# Nanobody substitutions against a DUF4176 domain-containing protein

A tyrosine on a strand of the target offered a binder both a ring to pack against and a backbone to pair with. The target was a DUF4176 domain-containing protein from Eubacteriales, and the binder was a 125-residue nanobody (VHH).

Target sequence: MEKVEFLPLGSIVVINGGVKKYMIIARGLNVNLGNKQVFFDYGACRYPEGMEGDQVMYFQHEDIAKIIFNGFNDEDNEMMIKNINNQLSVTKLERANVKELKAEMEVSNG

Starting nanobody: DVQLVESGGGLVQPGGSLRLSCAASGFTFSNSDMGWFRQAPGKEREFIGAIDDDGGTTYYADSEQGRFTISRDNSKNTLYLQMNSLRPEDTAVYYCAKALFLIGGFFYKENFGYWGQGTLVTVSS

Modelled complex:
Amino acid sequence: MEKVEFLPLGSIVVINGGVKKYMIIARGLNVNLGNKQVFFDYGACRYPEGMEGDQVMYFQHEDIAKIIFNGFNDEDNEMMIKNINNQLSVTKLERANVKELKAEMEVSNG
Amino acid sequence: DVQLVESGGGLVQPGGSLRLSCAASGFTFSNSDMGWFRQAPGKEREFIGAIDDDGGTTYYADSEQGRFTISRDNSKNTLYLQMNSLRPEDTAVYYCAKALFLIGGFFYKENFGYWGQGTLVTVSS
Repeated sequence: MEKVEFLPLGSIVVINGGVKKYMIIARGLNVNLGNKQVFFDYGACRYPEGMEGDQVMYFQHEDIAKIIFNGFNDEDNEMMIKNINNQLSVTKLERANVKELKAEMEVSNG
Repeated sequence: DVQLVESGGGLVQPGGSLRLSCAASGFTFSNSDMGWFRQAPGKEREFIGAIDDDGGTTYYADSEQGRFTISRDNSKNTLYLQMNSLRPEDTAVYYCAKALFLIGGFFYKENFGYWGQGTLVTVSS
């Protein structure tokens, strides 16, 4: 079983294909997207702007191009990461759906 | 209320150019990914491309991405589609669309959940 090496909340990252900085504010998110349920590893807001309205950027760990700053890590964070990874065995298909959506987008458009 | 109003459609000769505009209101335009779709008569709606919230990243759906350019002016809450070298098969109703969420690493057509009324583009001699 593959586990995600979740970053702490407050970590600042750059996403593949971009130069904008994002601060991680949420982890382990189930979202409905079209007719599919999907699982995203992270939700983030722009850094240094923070939340502007309710807009959140969703992405997977493998979408991270660069880690600028690792957020605060303590025993509570490590326990939360364990809990999210335990739940991933139930949401593995939903996480895999993100890969399928990326592939579907390329074929459908291309 | 999210409102998207397309304009700039019309009749154009093959080889011509046309610039479509989309006036946006009812949401924070600068925090949203935007896209363009089109629907030719008798066909399903087709994703043309998308642009991220600050205009730094664009995606074009087909191999002819060099003919179409998506841009935005966040100070005017306006999305644009510049179409060059137009062909009869580009005849369609063109729709402006707003994404539900930001998604890192890609644009996904079903993430576009708000739509304008469309503007008709006819390419004919």

Every structure and effect on binding described here was computed, not measured. Numbering runs sequentially along each chain, without an antibody numbering scheme.

In the starting model, CDR3 paired with the backbone of that tyrosine, target Y58, and covered target L33, F40 and L101. CDR2 aspartates met target K20 and R46. Each candidate was built on and compared with the baseline, the best design up to that point.

## Candidate 1: F106V

F106V was annotated as a probably worse binder in the prediction. Binder F106, in CDR3, had rested against target helix residues V98, L101 and K102. With valine, the complex could not be placed reliably, so any cost of losing the ring in this background remained an inference. The starting design stayed the baseline.

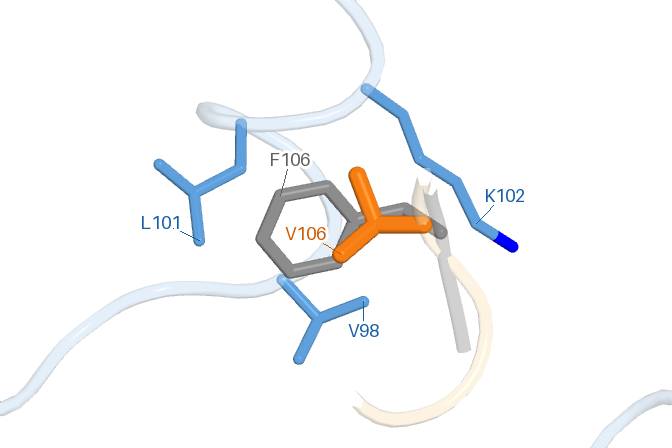
F106V beside target V98, L101 and K102, with the old side chain gray, the new one orange and target residues blue. Only one of the repeated predictions is pictured each time, with dashes for its possible hydrogen bonds; the discussion ignores those that don't recur across predictions.

## Candidate 2: L100R+L102V+F106V

Modelled with the target, L100R+L102V+F106V appeared to be a stronger binder. Binder L100 had only grazed target Q55, whereas R100 paired its backbone with target V56. Binder V102 kept its contacts with target M57 and Y58, adding packing on Q55 and a backbone hydrogen bond to V56. Binder V106 reached target L101 and K102, while binder I103 took over V98.

Fuller strand pairing may have offset F106V, which had fared worse alone. All three substitutions entered the baseline.

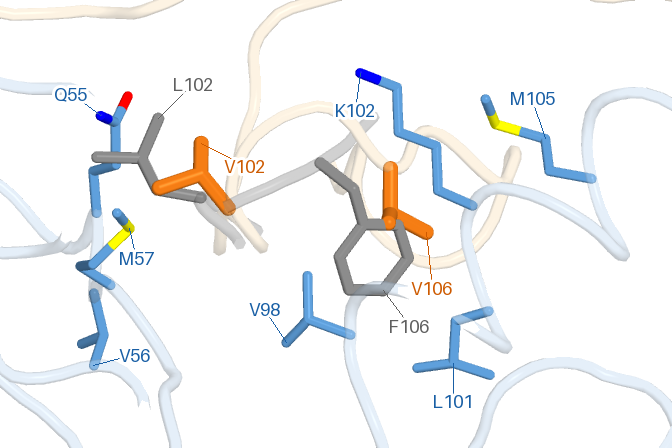
L102V and F106V with target Q55, V56, M57, V98, L101 and K102.

## Candidate 3: S32Y+D33S+V102L

Next came S32Y+D33S+V102L, which was predicted to hurt binding greatly. Binder D33 had hydrogen-bonded to target Q55, but neither S33 nor Y32 held a steady contact. The pose shifted, binder positions 100 and 102 lost their pairing with target V56, and CDR2 lost salt bridges to target R46 and K20. Removing the CDR1 anchor may have started this slippage. The baseline was unchanged.

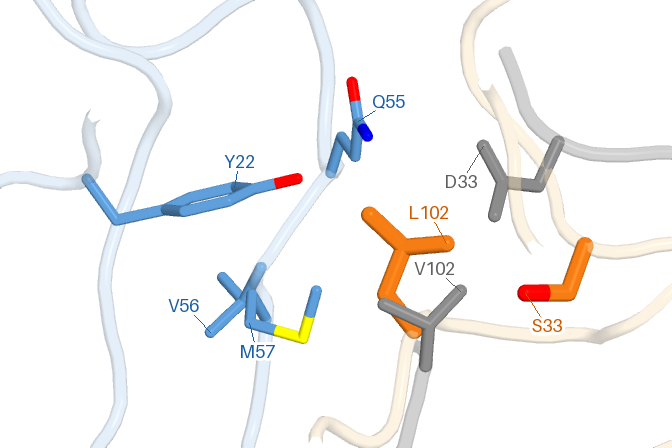
V102L and D33S near target Y22, Q55, V56 and M57.

## Candidate 4: G55T

The computed verdict on G55T was improved binding. Binder G55 had no lasting contact, and threonine only brushed target loop residues G17 and G18. Elsewhere, the backbones of binder S30 and D53 gained hydrogen bonds to target K20, and framework F47 reached target N109, although binder D54 lost its salt bridge and R100 its strand pairing.

Threonine is less flexible than glycine, so it plausibly acted by shaping CDR2. G55T was carried forward.

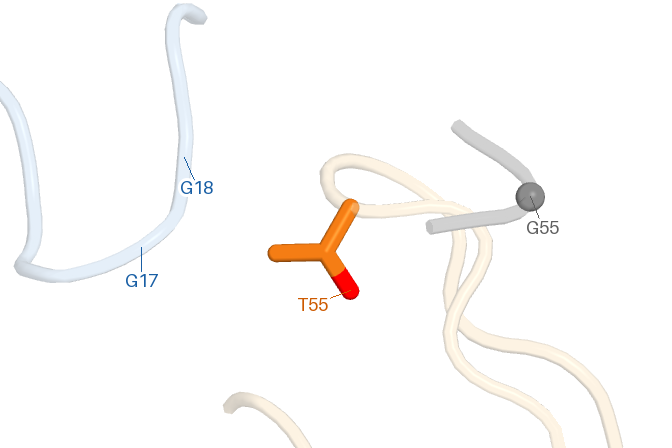
G55T beside target G17 and G18, with the old binder laid onto the new pose.

## Candidate 5: D54E+R100K+Y108Q

After D54E+R100K+Y108Q, the nanobody was expected to hold the target far more loosely than the baseline did. Binder Y108 had lain against target L33, M105 and S108 and hydrogen-bonded to the L101 backbone, whereas glutamine scarcely reached that surface. Binder E54 kept its bonds to target V19 and K20, and K100 paired with target V56. The missing tyrosine therefore seemed the likeliest cause, though it was not isolated. The set was dropped.

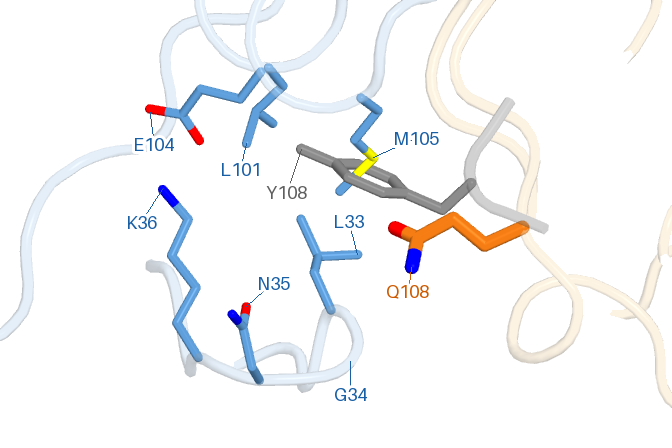
Y108Q among target L33, G34, L101, E104 and M105.

## Candidate 6: D54S+Y59I+K98Q

The prediction marked D54S+Y59I+K98Q as probably a much worse binder. Binder D54 had hydrogen-bonded to the backbone of target V19 and K20, and binder Y59 had covered target M105, E106 and N109. Binder K98 had been peripheral. No dependable pose emerged, but shortening both engaged CDR2 side chains could have loosened the loop and helix contacts together. The baseline stood.

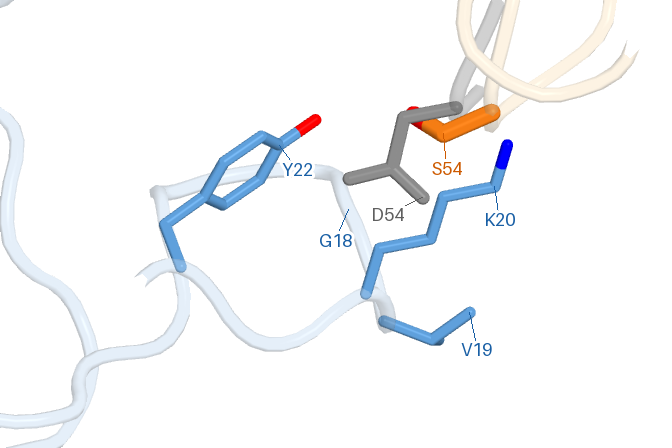
D54S near target G18, V19, K20 and Y22, with the variant laid onto the baseline pose.

## Candidate 7: V106L+E110S

The V106L+E110S model looked like a far weaker binder. Binder L106 kept target L101 and added V98, while S110 replaced the glancing contacts of glutamate with a hydrogen bond to the target L33 backbone. These local gains did not explain the result. Losses appeared elsewhere, including binder F107 against target M105 and binder D53 with target Y22. Neither substitution was kept.

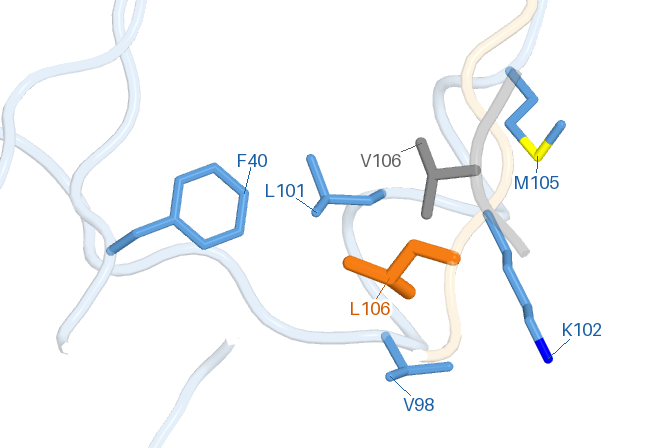
V106L with target F40, V98, L101, K102 and M105.

## Candidate 8: F101I+K109P

As for F101I+K109P, it left predicted binding about the same. Binder F101 had touched target V31, L33 and Y58, of which isoleucine kept only Y58. Proline gave up the contacts between binder K109 and target N109. Meanwhile binder R100 gained a salt bridge to target D54 and backbone pairing with V56, which perhaps balanced the losses. The baseline was retained.

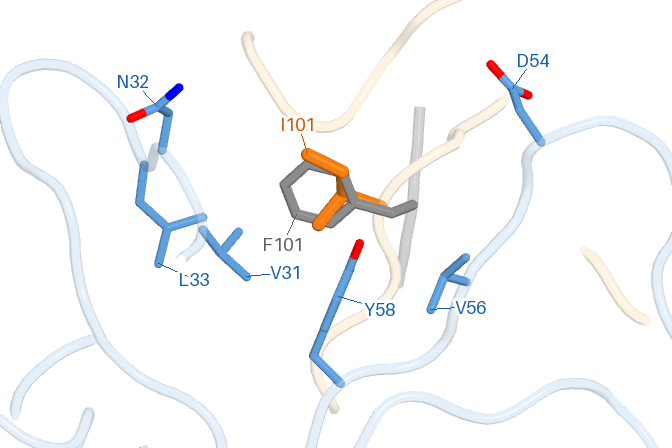
F101I beside target V31, L33, D54, V56 and Y58.

## Candidate 9: Y59F

For Y59F, the verdict was sharply reduced binding in the model. Phenylalanine still lay on target M105 and E106, but it neither hydrogen-bonded to nor packed against N109. Binder Y108 also lost its hold on target S108 and the L101 backbone. Only a hydroxyl had been removed, suggesting that this group helped seat the nanobody along the helix. Tyrosine stayed.

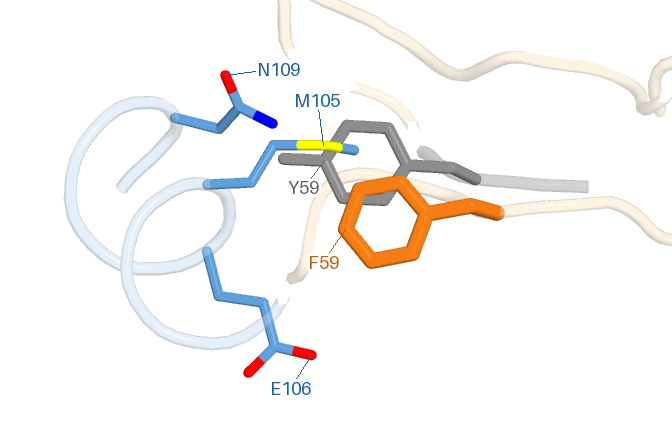
Y59F against target M105, E106 and N109.

## Candidate 10: F27Y+D54S+Y59K

With F27Y+D54S+Y59K, the predicted grip was much looser than the baseline's. Binder F27 had made no stable contact, whereas binder D54 had engaged the target loop around K20 and binder Y59 the helix. The new pose was too uncertain to read. Serine lacks aspartate's charge and lysine lacks tyrosine's flat ring, so either could have contributed. None was adopted.

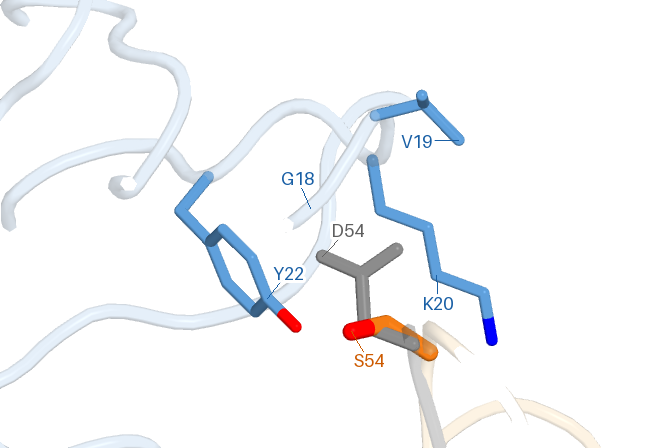
D54S, overlaid on the baseline pose, with target G18, V19, K20 and Y22.

## Candidate 11: G104W+Y108W+K109E

G104W+Y108W+K109E was computed to be a far poorer binder. Binder G104 had skimmed target M57, V98 and K102, binder Y108 had bridged target L33 and M105, and binder K109 had met target N109. The model gave no trustworthy placement. The tryptophans may have crowded CDR3, although the charge reversal could not be excluded. The baseline held.

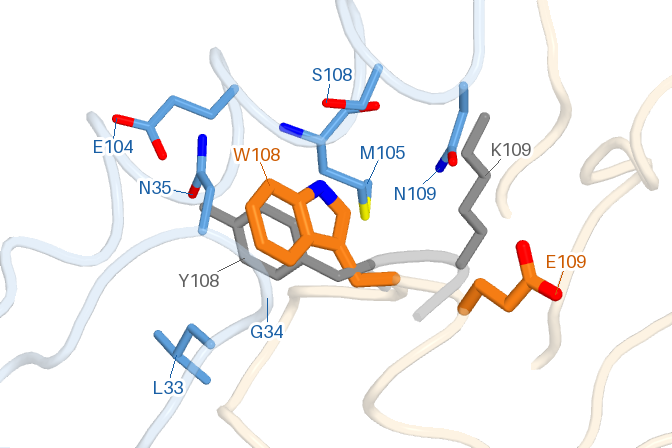
Y108W and K109E near target L33, E104, M105, S108 and N109.

## Candidate 12: Y59R+K98Q+V102N

In the modelled complex, Y59R+K98Q+V102N seemed to bind much more weakly. Binder R59 traded tyrosine's packing and hydrogen bond for a salt bridge to target E106, while bringing its positive charge close to target K102. Binder N102 preserved the strand pairing, and Q98 remained marginal. Binder F107 and Y108 lost hydrogen bonds to the helix, pointing tentatively to position 59. The set was rejected.

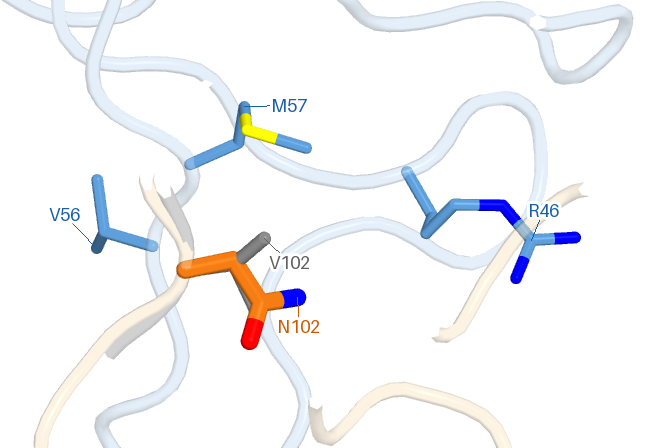
V102N beside target R46, V56 and M57.

## Candidate 13: Y59D+R100F+Y114F

Y59D+R100F+Y114F followed, and it hurt predicted binding severely. The substitutions removed the binder Y59 ring from the helix and the hydroxyl from binder Y114, which had hydrogen-bonded to target D54. Binder R100 had made only light contact. Aspartate at position 59 might have repelled target E106, but no reliable pose was available to check this. Nothing was carried forward.

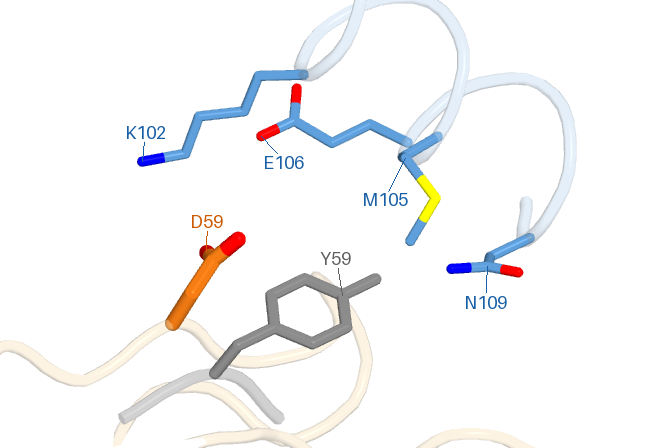
Y59D with target K102, M105, E106 and N109.

## Candidate 14: T55Q+V106W+Y114R

The computed verdict on T55Q+V106W+Y114R was greatly reduced binding. In the baseline, binder T55 had bordered target G17 and G18, binder V106 had touched target L101, and binder Y114 had bonded to target D54. The variant found no convincing pose. Tryptophan was possibly too bulky beside the helix, but the effects could not be separated. The baseline remained.

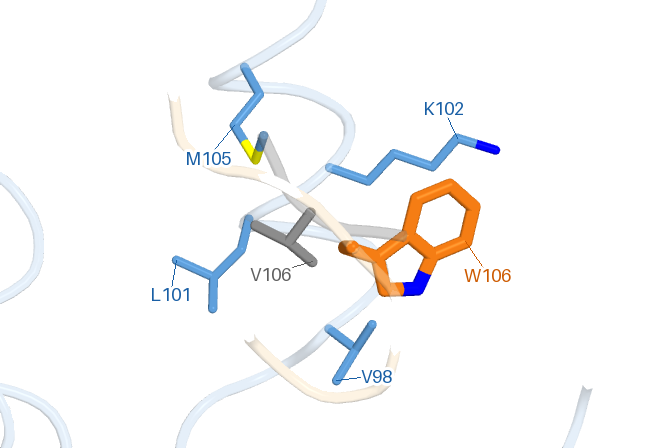
V106W near target V98, L101, K102 and M105.

## Candidate 15: S32Y+V102L+F107V

After S32Y+V102L+F107V, the nanobody was predicted to hold on about as tightly as the baseline. Binder Y32 made fuller contact with target Q55 than serine had, L102 kept its pairing with target V56 and Y58, and V107 largely withdrew from target M105. The pose shifted, and gains and losses apparently cancelled.

Tolerance of S32Y and V102L here cast suspicion on D33S in candidate 3, though the backgrounds differed. These substitutions were not kept.

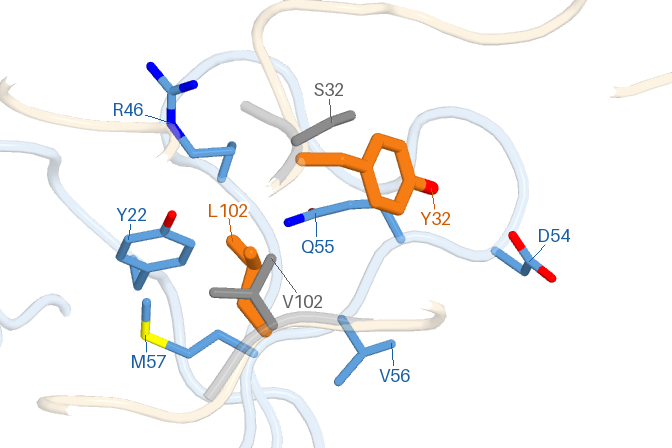
V102L and S32Y with target Y22, R46, Q55, V56 and M57.

## Candidate 16: F101I+V102L

The prediction marked F101I+V102L as probably a better binder. Binder I101 gave up target V31 but retained L33 and Y58. Binder L102 kept the strand pairing and the target M57 contact while extending to Q55. Binder R100 also settled against target D54 and paired with V56.

Each substitution had appeared in a neutral candidate, so the gain may have depended on their joint fit along the strand, or on keeping binder F107 and K109. Both entered the baseline.

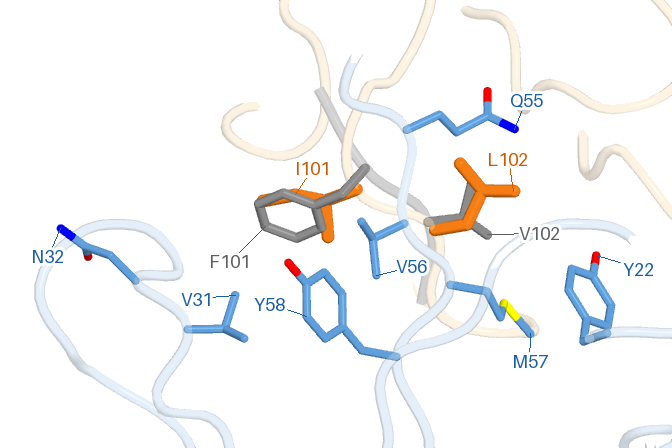
V102L and F101I along target V31, Q55, V56, M57 and Y58.

## Candidate 17: V106L+Y108R+K109P

Modelled with the target, V106L+Y108R+K109P appeared to be a weaker binder. Binder L106 added target K102. Binder R108 still lay across target L33 and M105 but lost S108 and the bond to the L101 backbone. Binder P109 let go of target N109, and binder Y59 lost its hydrogen bond there. The missing polar links to the helix probably outweighed the added packing. The baseline was kept.

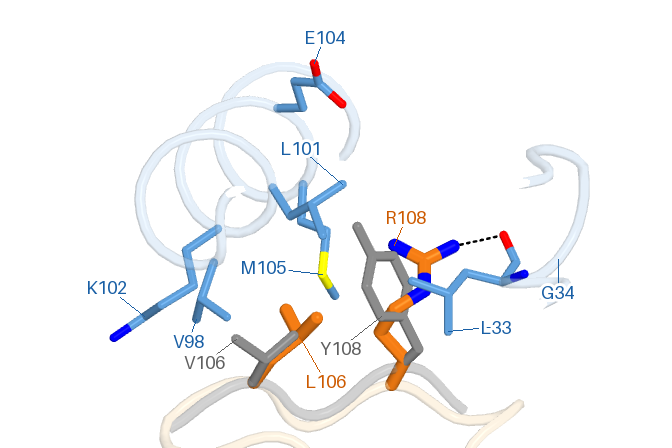
Y108R and V106L among target L33, V98, L101, K102 and M105.

## The resulting design

Candidate 16 was the best overall, with far better predicted binding than the start. It carried G55T+L100R+F101I+F106V, position 102 having returned to leucine.

Final sequence: DVQLVESGGGLVQPGGSLRLSCAASGFTFSNSDMGWFRQAPGKEREFIGAIDDDTGTTYYADSEQGRFTISRDNSKNTLYLQMNSLRPEDTAVYYCAKARILIGGVFYKENFGYWGQGTLVTVSS

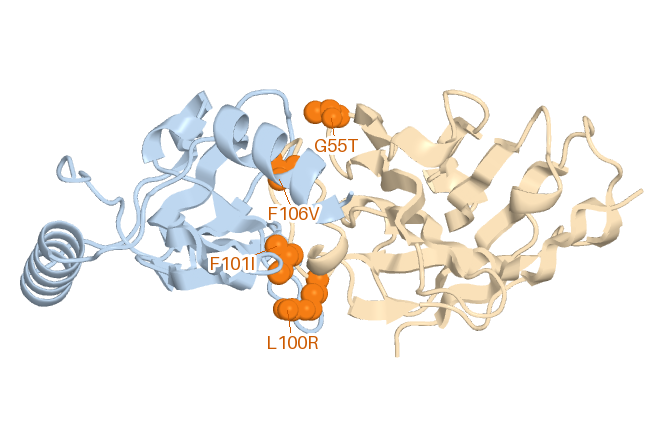
The whole final complex, with the target pale blue, the binder pale orange and side chains that differ from the start as orange spheres.

## What this target wants from a binder

The predictions favored a CDR3 whose backbone, at binder positions 100 and 102, paired with target V56 and Y58. Aliphatic I101, L102 and I103 suited the neighboring target surface of L33, F40, M57 and Y58.

Along the target helix, they favored tyrosines at binder positions 59 and 108, each combining ring packing with a hydrogen bond. The Y59 hydroxyl had the clearest support. At the target loop around K20, they favored threonine over glycine at binder position 55 and, less certainly, aspartate at 54.

The models argued against replacing either tyrosine, even for a new salt bridge. With less certainty, because these substitutions came in groups, they disfavored serine at binder positions 33 and 54, tryptophan at 104 and 106, leucine at 106, and loss of Y114. Valine at 106 was disfavored alone yet belonged to the best design, so its predicted value depended on the rest of the loop.